Substitutions in a minibinder against a DUF4426 protein

The target is a DUF4426 domain-containing protein from Vibrionaceae.

Target sequence: MTRLFSLFALLVASLSTSFAVQAEQFKNIGNLEVHYSSFPSTFLTPDVASTYKIQRSRYSAVINVTVLDKAQPDKPAVTAVLNGQAKNLLGTIKNLSFREVREGTAIYYIAEIKHANEERFSFSIDVSHNGTRGNIEFDQTFYVD

Starting minibinder sequence: EEPFRAMQVDGFLALFRFVERGGKLYLELLLRENGSKKWYYFSIKVNKSSPQTEAAVRELARLYIVAVKKGEVEPLPQ

Folding the sequences together gives this model.
């Protein structure tokens, strides 16, 4: 009894310190729910990076975009046309080459971008699916550490 | 120790946390397909300047889930 109660108190205390969760990052575009993020290419283990033919590097990052259709039950992933670019503070523009990744019902789009340390980009990505069109924009600074 | 945070991603339960070991930061990611008893574990060295948000982890997890579905990674022992 006492030992079990102490174990529960420790568990509850641990859970109490975990409330810094951010809201999901997505944008509604008509009936589309467009999820997006970027992360260093080194966040992929060698085996997983090899699966996607991604070269792991301290100087590269991955942009991932998933397009879900809210008009269908269970919001399935759908194909999309993506056109995007990243612009740094010096005005240099890098065009994003998205490629489709598909496995079973999973469909998403990845692009790779090379960066220097502390290089900030403003991303602008046009998304279209079956005549529904919109744009997502976000800023991201990448580091080399 | 930091507790795991939970989310649903592409038919998987995903548990994640960021932990520091020996001055280095790691993302621990656990994946289980809904209705399965198999768990997959990944310990990923990350840098402290990278985003540690649920959104970033969610998009990363999608790539790991495909590797799991292709049978390219081994589950934890039962």
């Amino acid at each position: 009894m006492t030992r079990l109660f102490s174990l529960f108190a420790l568990l509850v205390a641990s859970l109490s310190t975990s409330f810094a969760v951010q809201a999901e990052q997505f944008k509604n575009i008509g009936n589309l729910e467009v999820h997006y993020s970027s992360f260093p290419s080194t966040f992929l283990t060698p085996d997983v990076a090899s699966t996607y033919k991604i070269q792991r590097s301290r100087y590269s990052a991955v942009i991932n975009v998933t397009v879900l259709d809210k008009a269908q039950p269970d919001k399935p992933a759908v194909t999309a046309v993506l056109n995007g670019q990243a612009k740094n503070l010096l005005g240099t523009i890098k065009n994003l080459s998205f490629r489709e990744v598909r496995e079973g019902t999973a469909i998403y789009y990845i692009a790779e971008i090379k960066h220097a340390n502390e290089e900030r980009f403003s991303f602008s990505i046009d998304v279209s699916h079956n005549g529904t069109r919109g744009n997502i924009e976000f800023d991201q600074t990448f580091y080399v550490d | 120790e930091e507790p795991f945070r939970a989310m649903q991603v592409d038919g998987f339960l995903a548990l994640f946390r960021f932990v520091e070991r020996g001055g280095k930061l790691y993302l621990e990611l656990l994946l289980r397909e809904n209705g399965s008893k198999k768990w997959y574990y990944f310990s990923i060295k990350v840098n402290k300047s990278s985003p540690q948000t649920e959104a970033a982890v969610r998009e990363l997890a999608r790539l790991y889930i495909v590797a799991v579905k292709k049978g390219e990674v081994e589950p934890l022992p039962q």

All structures and outcomes described here are computed predictions, unverified by measurement.

Does Tyr64 to Leu make this a better binder? No, it is predicted to make a much worse one. In the parent, meaning the best design so far, Tyr64 sits on the binder's helix, hydrogen bonds to the target backbone at Phe43 and Thr45, and rests against target Leu44, Thr45 and Val48. Leucine is shorter and has no hydroxyl for those bonds, which may be why the variant cannot be placed reliably on the target.

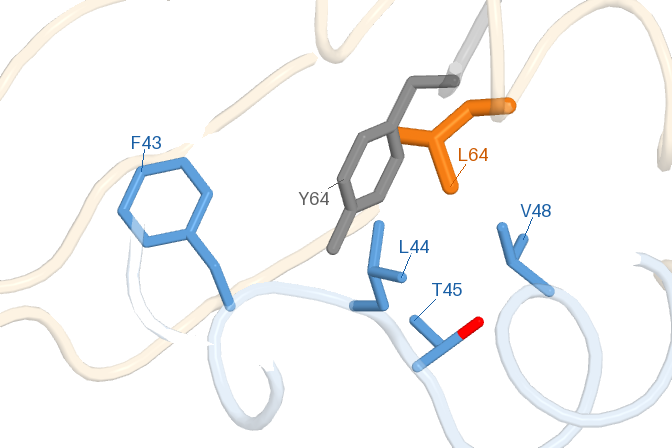
Tyr64 to Leu, with the old side chain in gray, the new one in orange, and target Phe43, Leu44, Thr45 and Val48 in blue. Only one of the repeated predictions is pictured each time, with dashes for its possible hydrogen bonds; the description keeps to bonds found in a majority of the models.

Does the Glu59 to Phe variant lose affinity for the target? Yes, predicted affinity falls. Glu59, also on the helix, touches target Ser37 and hydrogen bonds to target Asn64 and Thr66. A phenyl ring is probably a poorer partner for these polar strand residues, although the variant's binding position is too uncertain to confirm it.

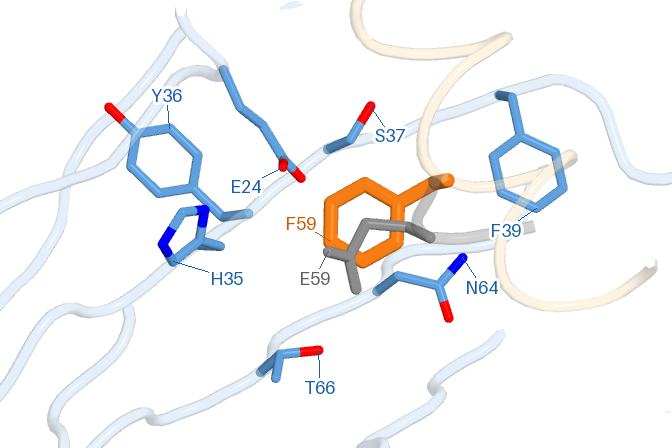
Glu59 to Phe, near target residues including Ser37, Asn64 and Thr66.

Is the Ala67 to Ser variant better, worse or tied? Much worse, by prediction. The methyl group of Ala67 points from the helix onto target Val48, and with serine no convincing complex forms. A hydroxyl is costly to bury against a nonpolar side chain, and serine favors helices less than alanine does, so either effect could contribute.

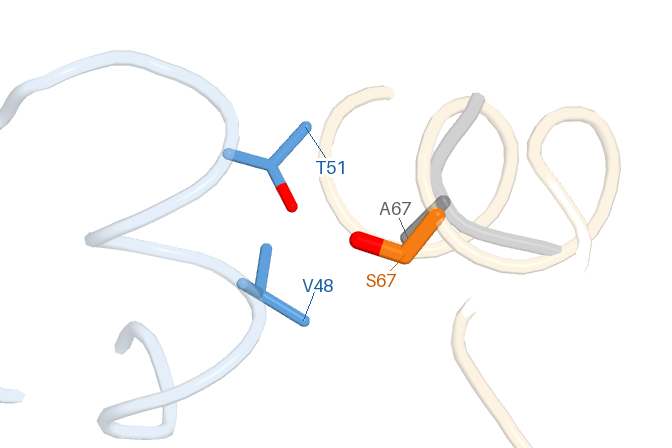
Ala67 to Ser, overlaid on the parent's pose beside target Val48 and Thr51.

Does Leu63 to Trp improve the binder? No, modelled binding is far weaker. Leu63 fits against target Phe39, Leu44 and Tyr52, and its backbone hydrogen bonds to that tyrosine. Tryptophan is also hydrophobic, but its double ring is likely too big for this spot on the helix. The variant has no dependable bound arrangement.

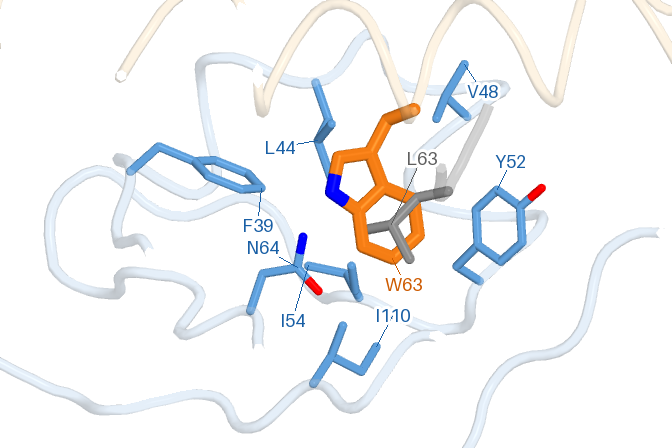
Leu63 to Trp, among target residues including Phe39, Leu44 and Tyr52.

Does Leu60 to Phe cost affinity? Yes, a large loss is expected. Leu60 lies a helical turn before Leu63 and meets the rings of target Phe39 and Phe43. Another ring might seem a natural partner for them, yet it leaves the binder's placement unresolved. The space may suit leucine's shape better than a wide, flat side chain.

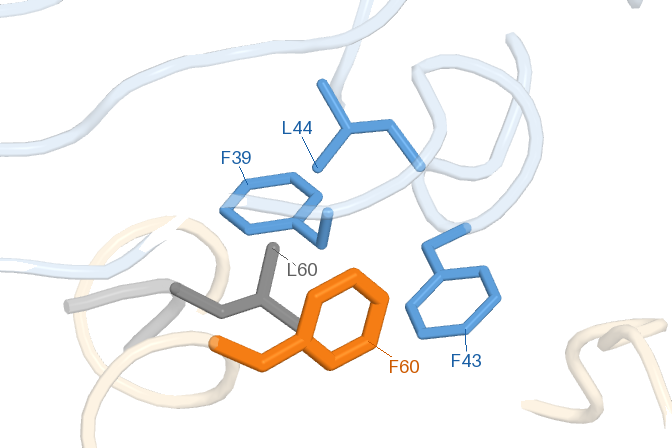
Leu60 to Phe, with target Phe39, Phe43 and Leu44.

Where does Leu60 to Ile land: better, worse or level? Worse in the prediction, though by less than phenylalanine. Isoleucine matches leucine in size but branches closer to the backbone, and it too gives no trustworthy complex. Together, these variants suggest that the contact with target Phe39 and Phe43 depends on shape as well as hydrophobicity.

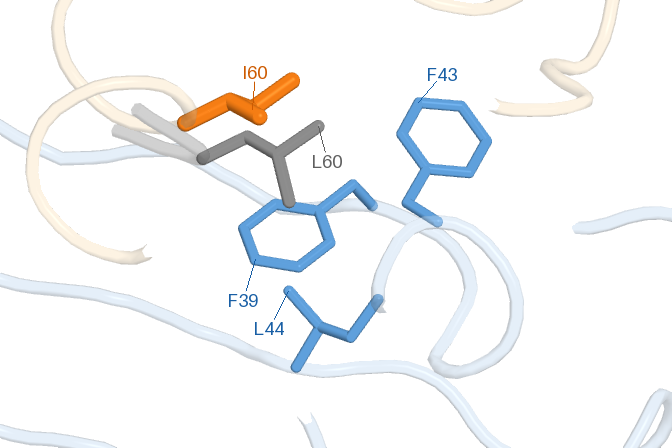
Leu60 to Ile, with target Phe39, Phe43 and Leu44.

Does Arg62 to Asp make for a better binder? No, a far worse one is predicted. Arg62, on the helix, lies against target Tyr108 and hydrogen bonds to it through its own backbone. Aspartate shortens the side chain and reverses its charge. Either could matter, but without a reliable pose for the variant they cannot be separated.

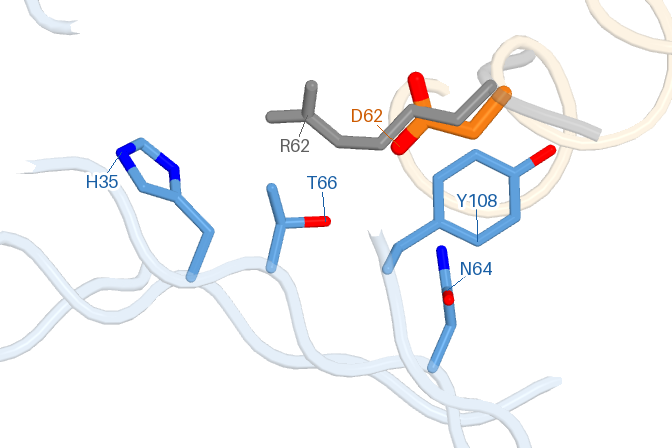
Arg62 to Asp, overlaid on the parent's pose near target His35, Asn64, Thr66 and Tyr108.

Does the Val66 to Glu variant give up affinity? Yes, computed affinity drops sharply. Val66 sits on the helix against target Tyr52, Glu103 and Tyr108. Glutamate would put a negative charge among aromatic rings and next to another acid, a plausible reason why this variant finds no clear place on the target.

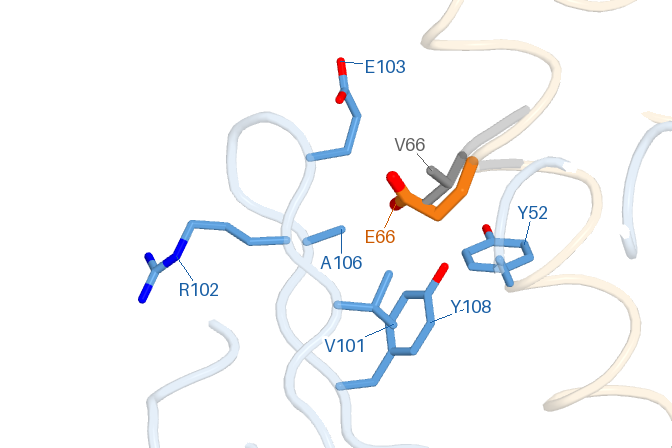
Val66 to Glu, overlaid on the parent's pose near target Tyr52, Glu103 and Tyr108.

Is Tyr64 to Val a gain, a loss or a tie? A large predicted loss. Like leucine, valine cannot reproduce the tyrosine's hydrogen bonds to the backbone of target Phe43 and Thr45, and the complex again becomes uncertain. Hydrophobicity alone appears insufficient here, though neither variant separates the value of the hydroxyl from that of the ring.

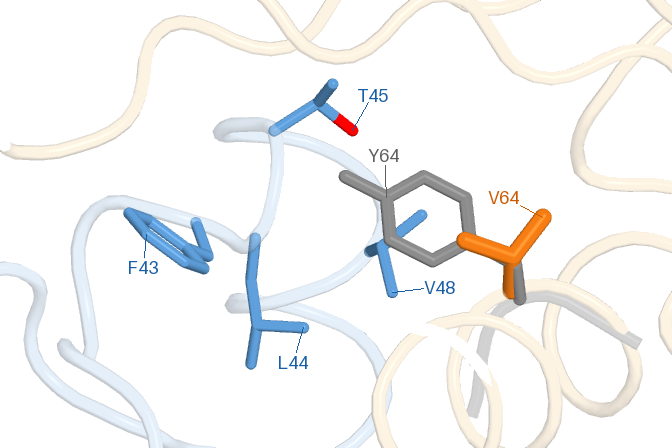
Tyr64 to Val, overlaid on the parent's pose with target Phe43, Leu44, Thr45 and Val48.

Does Ser49 to His make this a better binder? Yes, predicted binding is much stronger, and this variant becomes the parent. Position 49 is in a binder loop and touches target Tyr143 both before and after. Histidine's ring may offer the tyrosine a broader surface than serine can. The binder also shifts, giving up Ala55's contact with target Gln25 and Glu59's hydrogen bond to target Asn64, so the gain may not be purely local.

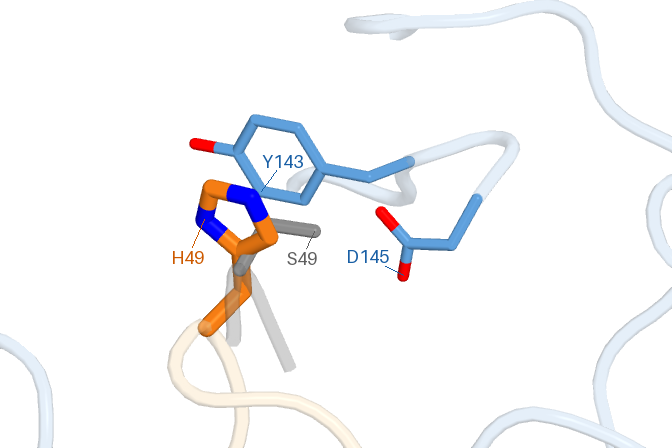
Ser49 to His, with target Tyr143 and Asp145.

Does the Val73 to Trp variant lose affinity? Yes, it is predicted to fall far below the His49 parent. Val73, in a loop after the helix, only grazes target Asp47 and Val48, while tryptophan presses against both and the binder moves. Binder Asp10 gains a hydrogen bond to target Tyr108, Arg58 a salt bridge to target Glu24, and Ala55 a contact with target Gln25. Meanwhile binder Asn47, Leu63 and Ala67 part from target Phe43, Tyr108 and Thr51, respectively. The new contacts apparently do not repay the disturbed fit.

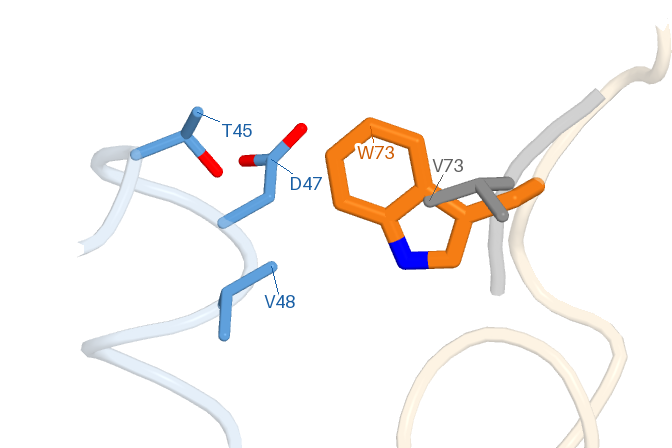
Val73 to Trp, with the parent overlaid on the variant's pose beside target Thr45, Asp47 and Val48.

Does Arg62 to Glu come out ahead, behind or even? Far behind, in modelled binding. In the current parent Arg62 only brushes target Tyr52 and Tyr108, so its direct contacts do not explain why the variant lacks a settled pose. Both acids tried here fare badly, which hints that negative charge is unwelcome.

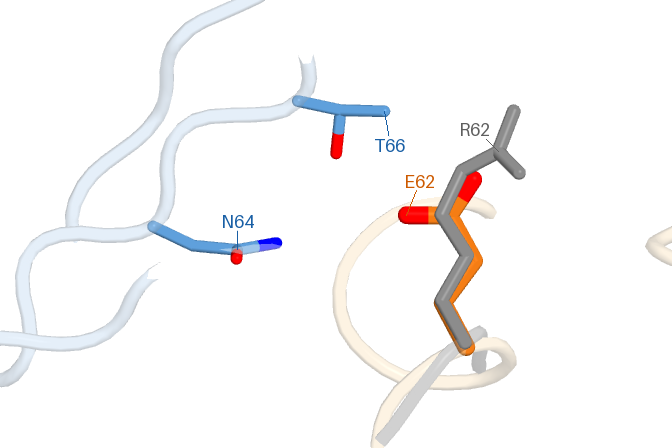
Arg62 to Glu, overlaid on the parent's pose near target Asn64 and Thr66.

Does His49 to Arg improve binding? No, it is expected to weaken it greatly. Histidine rests on target Tyr143, whereas arginine finds no lasting partner. Binder Asn47 and Ser50 also leave target Phe43, although binder Thr53, Ala55 and Arg58 pick up contacts with target Phe43, Gln25 and Glu24, respectively. A compact ring seems to seat this loop better than a long, flexible, charged chain.

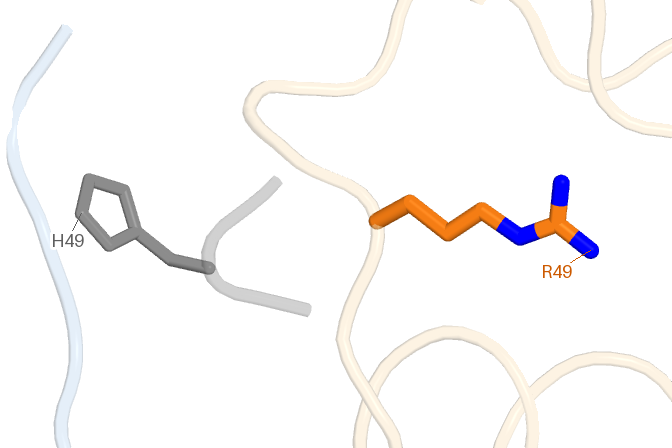
His49 to Arg, with the parent overlaid on the variant's pose.

Does Ser43 to Gly reduce affinity? Yes, the prediction is for weaker binding. The binder's Ser43, on its fourth strand, makes only glancing contact with target Thr45, and glycine makes none that persists. So small a contact explains little. Glycine's flexibility may instead loosen the strand, which carries binder Ile44 toward target Phe43.

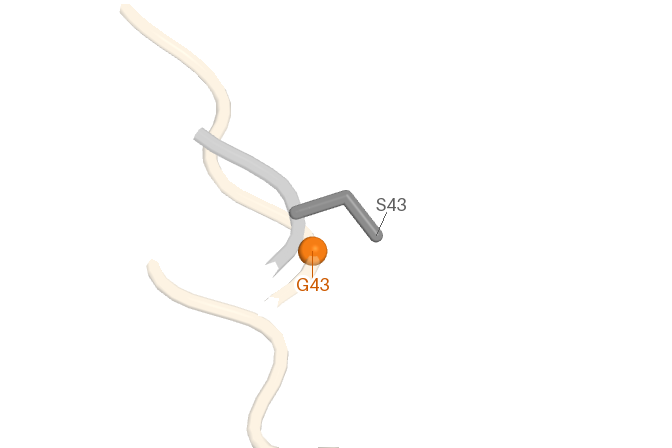
Ser43 to Gly on the binder, in close-up.

Is the Ser50 to Phe variant better, worse or tied? Better, by prediction, and Phe50 joins His49 in the parent. Serine at this loop position already touches target Phe43, and phenylalanine keeps the same partner. The likely benefit is a better match, with an aromatic ring covering more of the target's nonpolar side chain than a small polar group can.

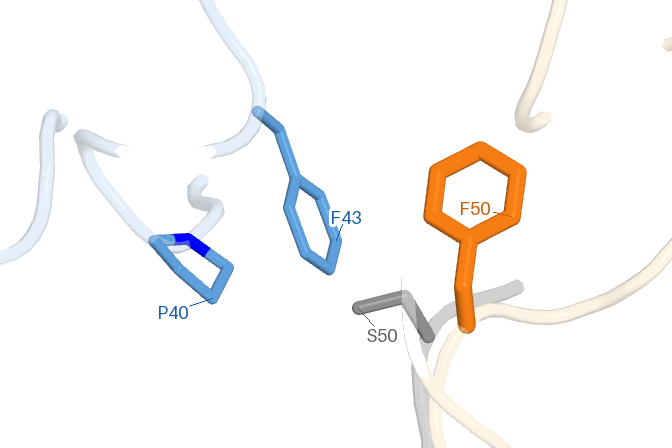
Ser50 to Phe, with target Pro40 and Phe43.

Does Ala67 to Leu give a better binder? No, the computed result is much worse. Alanine on this parent's helix sits against target Val48 and Thr51. Leucine keeps both and reaches target Asp47, but binder Lys69 loses target Glu103, Lys70 loses its hydrogen bond to the backbone of target Arg102, and Glu72 loses target Thr51. The extra bulk probably props this end of the helix away. Given the serine result, the position seems to need something both small and nonpolar.

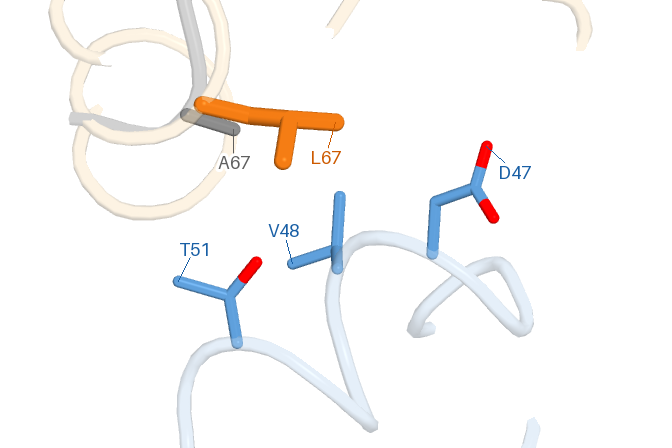
Ala67 to Leu, with the parent overlaid on the variant's pose beside target Asp47, Val48 and Thr51.

Does the Lys45 to Ile variant lose affinity? Yes, the predicted loss is large. Lys45, on the binder's fourth strand, scarcely reaches target Thr42 and Phe43, yet with isoleucine the binder can no longer be positioned with confidence. The contacts do not account for this result.

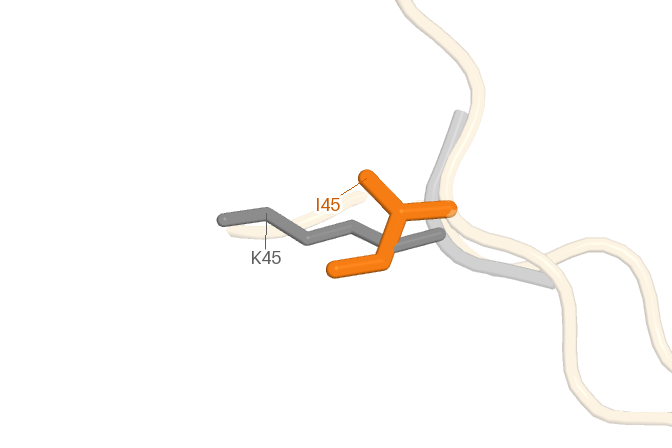
Lys45 to Ile, overlaid on the parent's pose.

With His49 and Phe50 in place, is Glu59 to Phe better, worse or the same? Worse, as predicted for the starting design too. Both side chains touch target Ser37, but with phenylalanine, binder Leu60 loses target Phe39 and the backbone of Arg62 loses its hydrogen bond to target Tyr108. The ring may fit this polar spot poorly enough to unseat its neighbors on the helix.

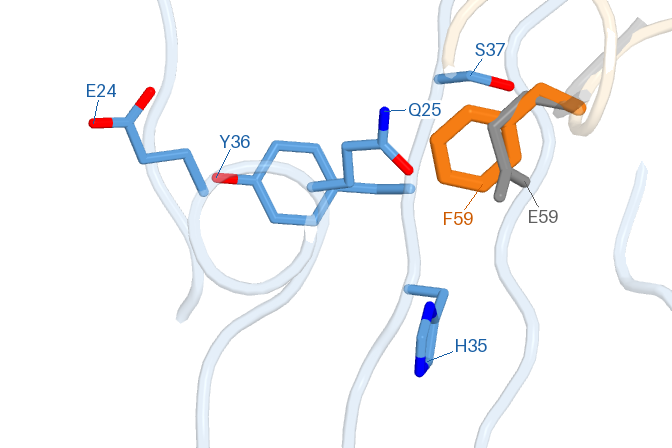
Glu59 to Phe, near target residues including His35, Tyr36 and Ser37.

Does Lys70 to Glu make this a better binder? No, a much worse one in the prediction. Near the end of the helix, Lys70 touches target Thr51, forms a salt bridge with target Glu103 and hydrogen bonds to the backbone of target Arg102. Glutamate keeps only contact with Glu103, now between like charges that presumably repel. Elsewhere, target Tyr108 gains a hydrogen bond with binder Asp10 and loses the one with the backbone of binder Arg62.

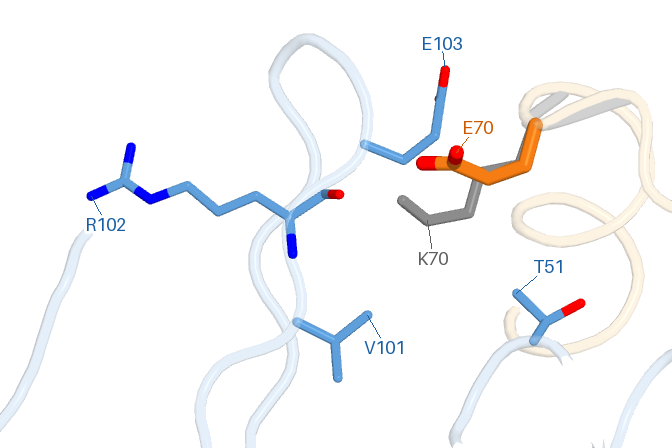
Lys70 to Glu, with target Thr51, Val101, Arg102 and Glu103.

The best design of the series carries Ser49 to His and Ser50 to Phe, and is predicted to bind far better than the starting design, with a confidently modelled interface.

Final sequence: EEPFRAMQVDGFLALFRFVERGGKLYLELLLRENGSKKWYYFSIKVNKHFPQTEAAVRELARLYIVAVKKGEVEPLPQ

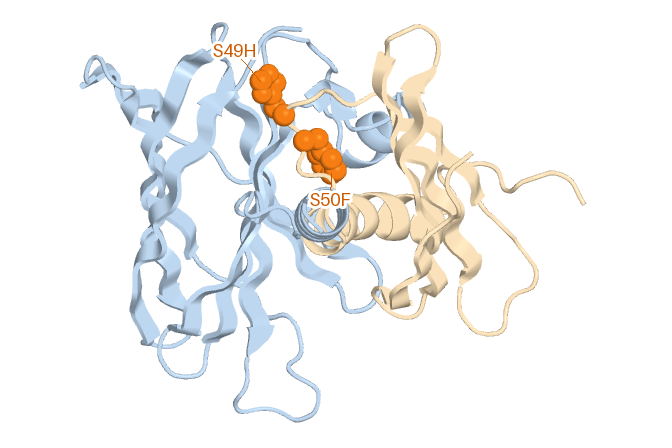
The final complex, with the target in pale blue, the binder in pale orange, and the substituted side chains His49 and Phe50 as orange spheres.

Against this target, the predictions favor a helix fitted closely to the largely hydrophobic surface of target Phe39, Phe43, Leu44, Val48 and Tyr52. On the binder, that means leucines at 60 and 63, a tyrosine at 64 that can hydrogen bond to the target backbone, a nonpolar valine at 66 and a small alanine at 67. Around this core they favor glutamate at 59, arginine over an acid at 62, and a positive charge at 70 facing target Glu103. In the binder's loop they favor rings, with His49 against target Tyr143 and Phe50 joining binder Ile44 and Val46 around target Phe43.

The predictions disfavor extra bulk at binder positions 59, 60, 63, 67 and 73, altered branching at 60, aliphatic replacements at 64, serine at 67, arginine at 49, and acids at 62, 66 and 70. They also favor keeping binder Ser43 and Lys45, since a residue that hardly meets the target is not necessarily free to change.